A helical minibinder for the protease Prp

A phenylalanine juts from a helix of Prp, the ribosomal processing cysteine protease of Bacillaceae, next to a stretch of small alanines and glycines. Our 76-residue minibinder lays two helices against this surface. All structures and changes in binding described here are computed, and none has been checked by experiment.

Target: MIQVVFERNDNNSIHTFTMSGHAEAAERGKDLVCAGASAVSFGAVNAIAEICDVRLDVEMKGEGGFLRCRVPEKLKLDTYEKVQILLEGLFYSLKTLEEQYGQFIRITNN

Starting binder: NAQRLMAEQLAKDLKNFGDMFGDEEIEDPKDRALARVVISTAKPFFRSFARNEDPEFGQEMLDFLDDLSERLLGEN

Structure prediction before any mutation:
């Protein structure tokens, strides 16, 4: 099961998201959901870099199946707001996957 | 390099997804919609990767995504 955790500040803004997990057994639905979650997550990281000129702090394991992205400190307010919009876009895209493919993906707020 | 690791992971995920369907066009409308989103979302990522990091690998993946679209969705 793919797990995606969004860690939020007291004001509900997102400071970190972490995606982990992959199928032990191959299954068409899970492989499609894995590709989808990766595409939208990596797409969001790329979009933040292209649109906001912000490099998230990205940690990945060499074997794959783990991604942690952290929002940098000290962003200008308008830049920070744009980053938050893109991260919320990612969150709701992943929630849509969970609604349709909940046996393969789980989205959590902390 | 985080960009290269992300590109390698996305390429692995796309290849695994393509291998599981083989030459079969996807019939389920829900799965077709997600596959379309996957392909259309991955293309801008690999265009950026080809431009900024590795032109050959980026172009290889763009060509692979066109093949996936044709094989799995009957589109291009």

That phenylalanine is the target's Phe42, and the binder surrounds it with Met6, Gln9 and Leu10 from its first helix and Phe45 from its second. Each trial mutates the reference, the best binder so far, which to begin with is the starting design.

Trial 1, F17K+V38L+N52S, is predicted to bind much more weakly. In the binder's first helix, Phe17 covers the target's Leu32 and Ala35, whereas lysine leaves them for a salt bridge with the target's Asp31. Leucine at 38 additionally reaches the target's Gly36, and serine at 52 drops a faint contact. The lost nonpolar cover is a plausible cause, though crowding by leucine could contribute.

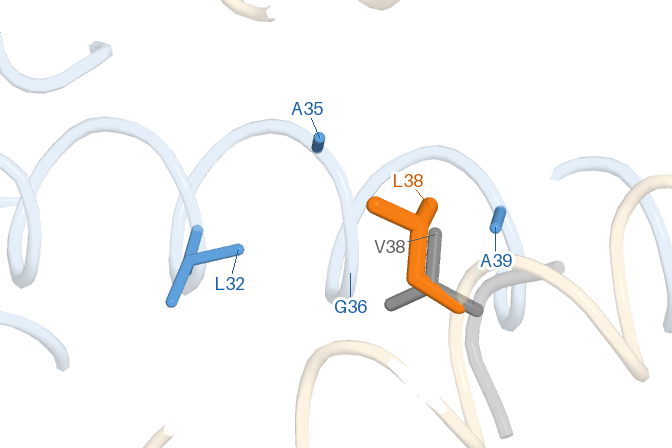
V38L beside the target's Leu32, Ala35, Gly36 and Ala39, with the old side chain gray, the new one orange and target residues blue. Each close-up shows one of several predicted models, with close polar atoms joined by dashes; some don't hold up in repeat predictions, and the text doesn't count them.

In trial 2, L10A+E24A, predicted binding is far weaker, and the binder cannot be placed reliably. Its Leu10 normally fills the space against the target's Ser38, Ala39 and Phe42, which alanine is probably too short to do. Its loop residue Glu24 only grazes the target's Arg28, making leucine the likelier loss.

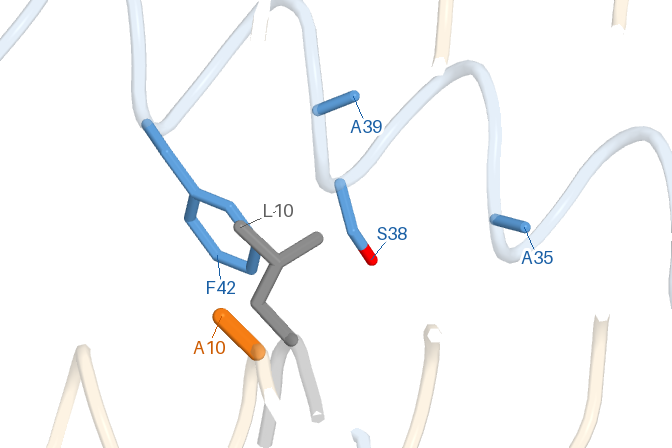
L10A with the target's Ala35, Ser38, Ala39 and Phe42.

Trial 3 brings D13V+A35V and weaker predicted binding. The binder's Asp13 hydrogen-bonds to the target's Ser38. Valine rests against the target's Cys34 and Ala35 but cannot make that bond, which may explain the decline. Binder position 35 just brushes the target's Leu32 either way.

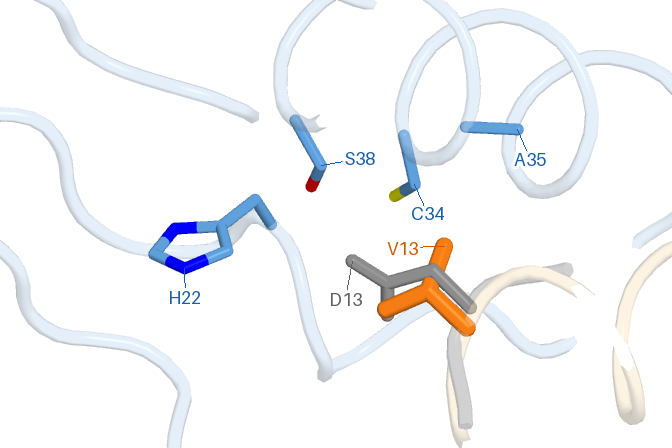
D13V with the target's His22, Cys34, Ala35 and Ser38.

L14Y+K30V+V38I, trial 4, is expected to bind far more weakly, with no dependable model of the complex. Binder positions 14 and 38 both face the target's Ala35, where larger side chains may not fit. Valine also removes the binder's Lys30, which hydrogen-bonds to the backbone of the target's Gln100. These effects cannot be separated.

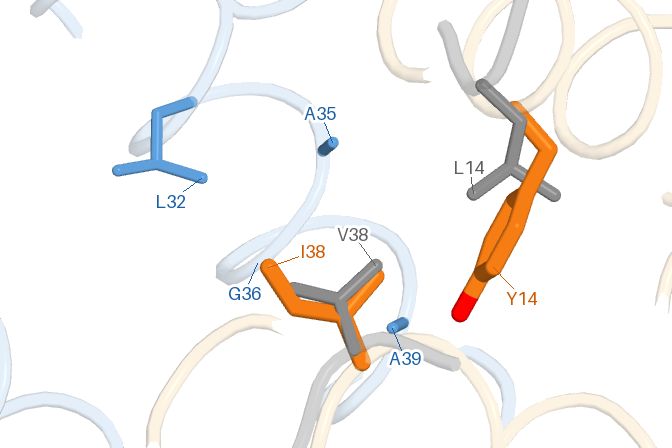
V38I and L14Y near the target's Leu32, Ala35, Gly36 and Ala39.

Trial 5, E24M+D31N+N52D, leaves predicted binding about the same. Asparagine at binder position 31 preserves the packing on the target's Leu32 and the hydrogen bond to its Tyr101, so a charge seems unnecessary there. Met24 finds no lasting partner, and Asp52 sits near the target's like-charged Glu50 without an evident net cost.

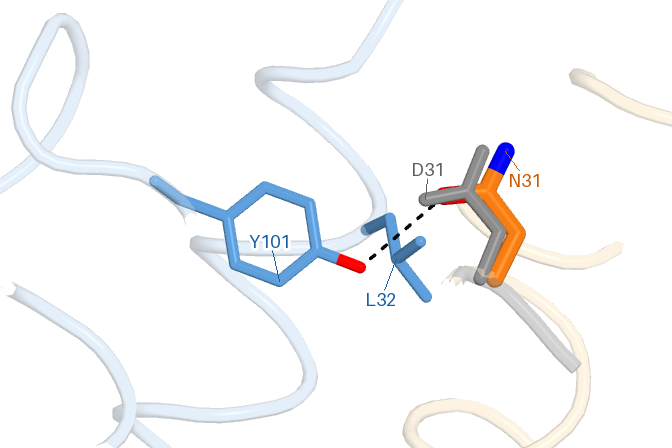
D31N with the target's Leu32 and Tyr101.

With E24D+R51Y in trial 6, the prediction is again essentially unchanged. Aspartate grazes the target's Arg28 as glutamate did, while tyrosine gives up the salt bridge from the binder's Arg51 to the target's Glu50. That pair, at the edge of the interface, appears dispensable.

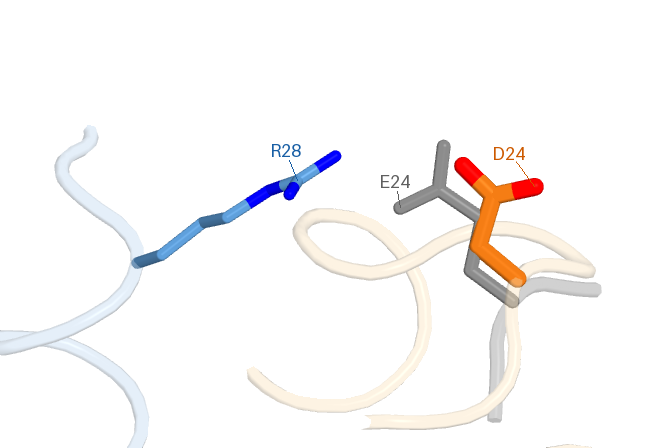
E24D beside the target's Arg28.

Trial 7, M6F+N16K, is predicted to bind much more weakly and yields no trustworthy placement. The binder's Met6 fits among the target's Phe42, Val45 and Met60, where a rigid ring may be unable to follow a flexible chain. The binder's Asn16 has only a glancing contact with the target's Asp31, but lysine could share the blame.

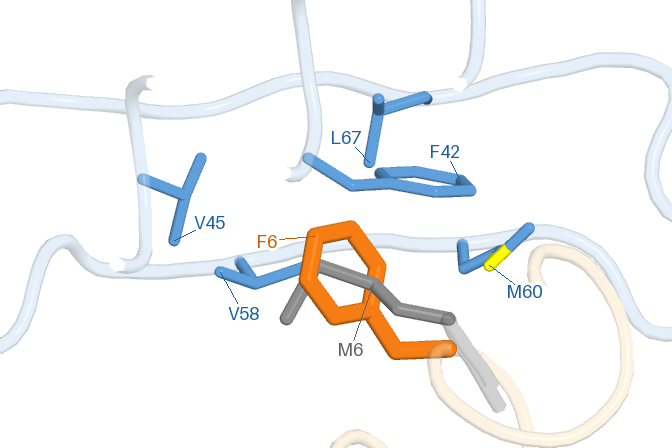
M6F among the target's Phe42, Val45, Val58, Met60 and Leu67.

For trial 8, M6F+D13W, computed binding is also far weaker and the position of the binder uncertain. A second setback with phenylalanine at 6 adds suspicion without isolating it, because tryptophan puts a bulky ring where the binder's small Asp13 bonds to the target's Ser38.

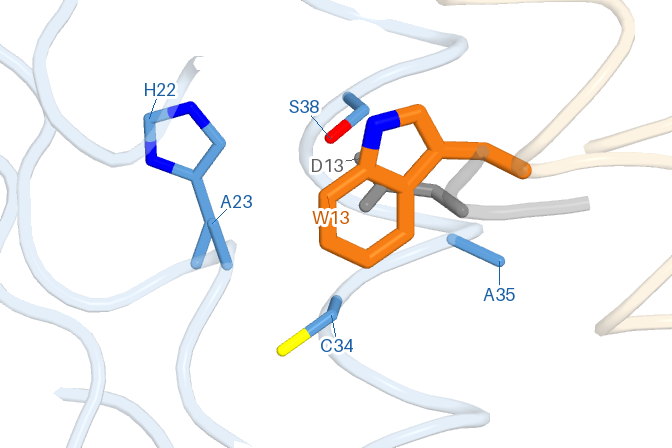
D13W with the target's His22, Ala23, Cys34, Ala35 and Ser38.

Trial 9 pairs L14F+F45A, and predicted binding falls sharply. The binder's Phe45 lies against the target's Phe42 and Asn46, while alanine reaches only Phe42. Phenylalanine at 14 gains packing on the target's Ala35 and Ala39, and contacts shift along the binder's first helix. Removing one ring may leave a hollow, and adding the other may displace the helix.

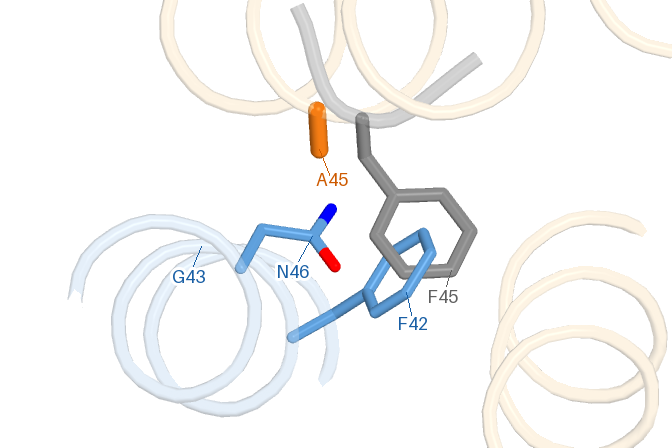
F45A with the target's Phe42, Gly43 and Asn46.

E24V+L34Y+F45M in trial 10 is predicted to bind far more weakly, with no convincing docked structure. The binder's Leu34 occupies a nonpolar pocket formed by the target's Leu32, Val33, Leu97 and Tyr101, which may be too tight for tyrosine. The ring at 45 is lost as well, while position 24 has tolerated other changes.

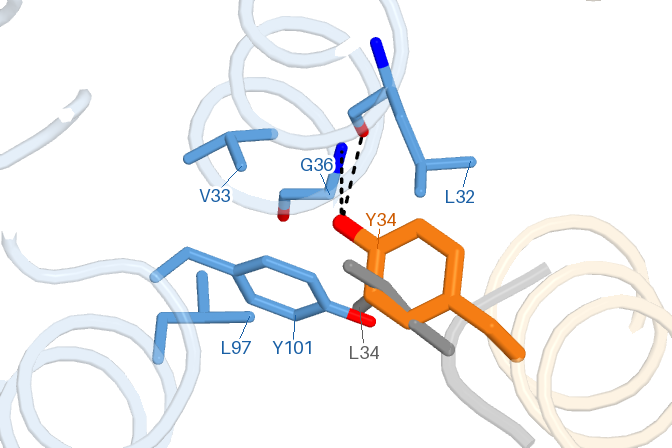
L34Y with the target's Leu32, Val33, Gly36, Leu97 and Tyr101.

Trial 11, L34F+R51K, weakens predicted binding. Phenylalanine stays in the pocket but trades the target's Val33 for Gly36, and the binder's Lys30 slips off the target's Tyr101. Lysine at 51 loses the bridge to the target's Glu50, but that loss was tolerated in trial 6, so the ring is the likelier cause.

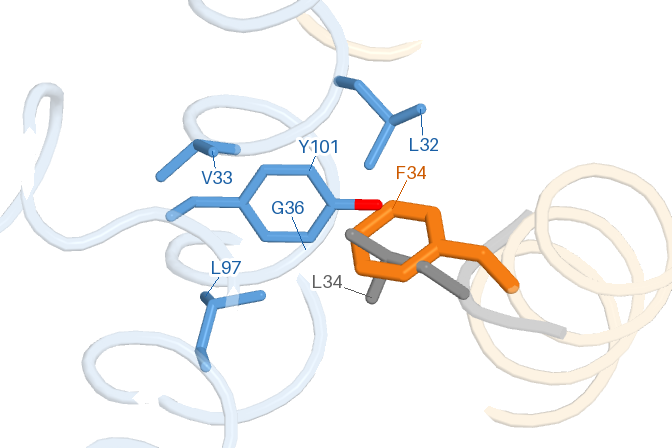
L34F with the target's Leu32, Val33, Gly36, Leu97 and Tyr101.

Trial 12, Q9M+F21Y+K30R, is predicted to bind about as well as the reference. Methionine at 9 keeps glutamine's contacts and adds the target's His22 and Gly64. Tyrosine at 21 still leans on the target's Arg28, and arginine at 30 retains its packing but loses the bond to the target's Gln100 backbone. Gains and losses may cancel, and the starting design remains the reference.

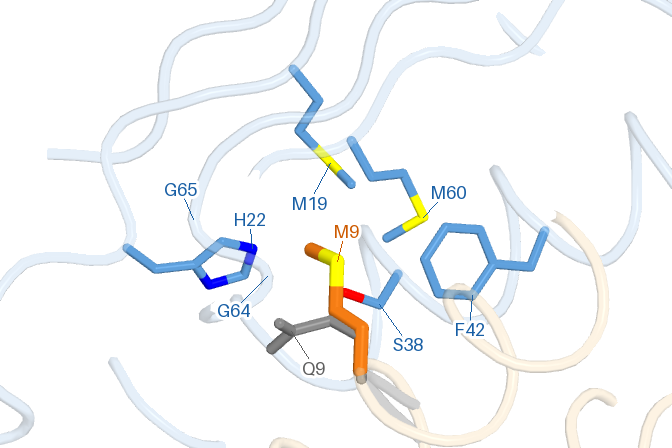
Q9M with nearby target residues including His22, Phe42, Met60 and Gly64.

In trial 13, N16D+F17M is predicted to bind much more tightly and becomes the reference. Methionine covers the target's Leu32 and Ala35 as phenylalanine did, and its flexibility may give a closer fit while keeping the nonpolar contact that lysine abandoned. The binder's Asp16 now packs against the target's Asp31 despite their like charges. The contacts do not explain so large a gain, and neither mutation is tested alone.

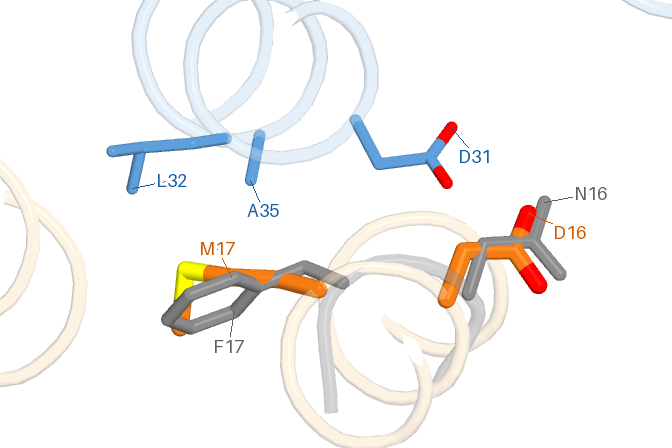
F17M and N16D with the target's Asp31, Leu32 and Ala35.

Trial 14 adds M20E+A33R+A35G, which is predicted to bind more tightly still and is carried forward as the reference. The binder's Met20 rests where a target loop enters a helix. Glutamate there hydrogen-bonds to the backbone of the target's Gly29, Lys30, Asp31 and Leu32. Free amide groups at the start of a helix suit a carboxylate, which probably outweighs repulsion from the target's Asp31. The binder's Arg33 makes no stable contact and its Gly35 hardly any, though indirect effects are possible.

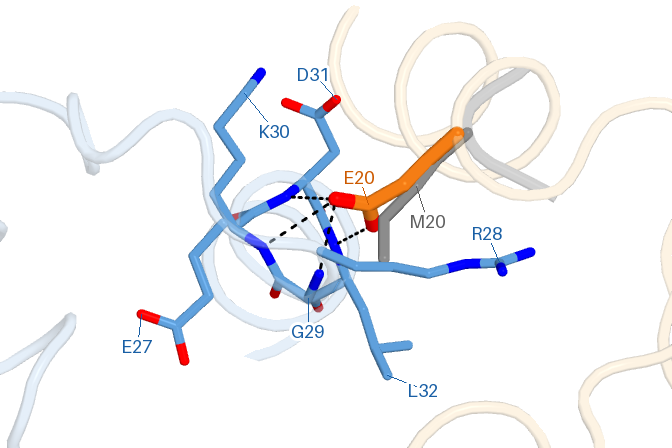
M20E beside the target's Glu27 through Leu32.

Trial 15, E20H+L34V, is predicted to bind more weakly than this new reference. Histidine loses glutamate's backbone bonds and touches only the target's Asp31. The shorter valine stays in its pocket but no longer reaches the target's Val33. Either loss could matter.

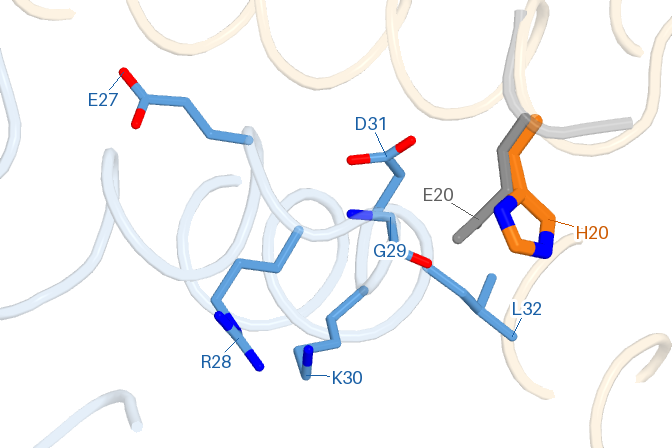
E20H beside the target's Glu27 through Leu32.

With L10I+D13F, trial 16, predicted binding is much weaker. Isoleucine keeps leucine's partners, although its branching may fit differently. Phenylalanine at 13 spreads over the target's His22, Cys34, Ala35 and Ser38 but forfeits the hydrogen bond to Ser38. As with valine, extra packing does not seem to replace the polar contact.

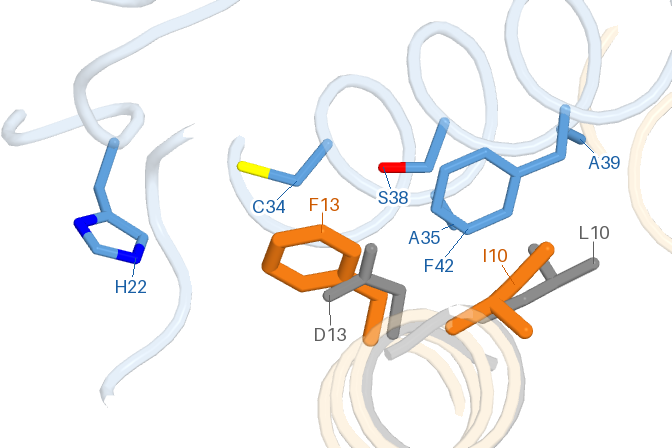
D13F and L10I with the target's His22, Cys34, Ala35, Ser38, Ala39 and Phe42.

The best design overall comes from trial 14 and carries N16D+F17M+M20E+A33R+A35G. It is predicted to bind much more tightly than the start, with a confidently modelled interface.

Final binder: NAQRLMAEQLAKDLKDMGDEFGDEEIEDPKDRRLGRVVISTAKPFFRSFARNEDPEFGQEMLDFLDDLSERLLGEN

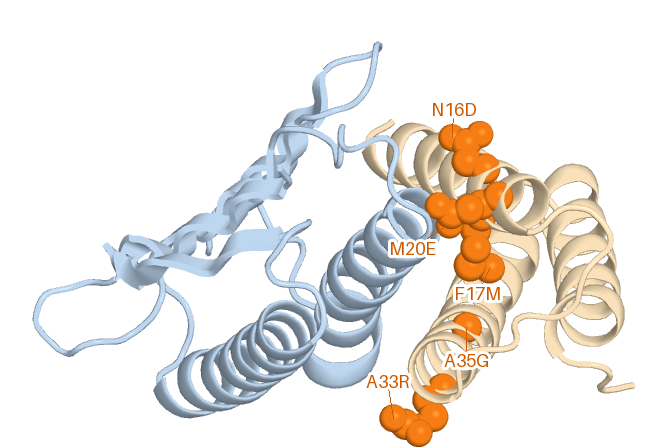
The final complex, with the target pale blue, the binder pale orange and side chains that differ from the start as orange spheres.

For this target, the predictions favor a binder with flexible Met6, aliphatic Leu10 and aromatic Phe45 around the target's Phe42. They favor Leu34 in the pocket by the target's Leu97 and Tyr101, and methionine at 17, so far seen only alongside Asp16, over the target's Leu32 and Ala35. The preferred polar anchors are the binder's Asp13 for the target's Ser38 and its Glu20 for the exposed backbone at the start of the target helix. Binder positions 24, 51 and 52 look permissive, and 31 accepts asparagine.

The predictions argue against rings at binder positions 6, 13, 14 and 34, extra bulk at 38, lysine at 17, and trimming 10, 34 or 45. Because every trial combines mutations, these preferences are inferences, but together they point to closely fitted nonpolar side chains held between well-placed hydrogen bonds.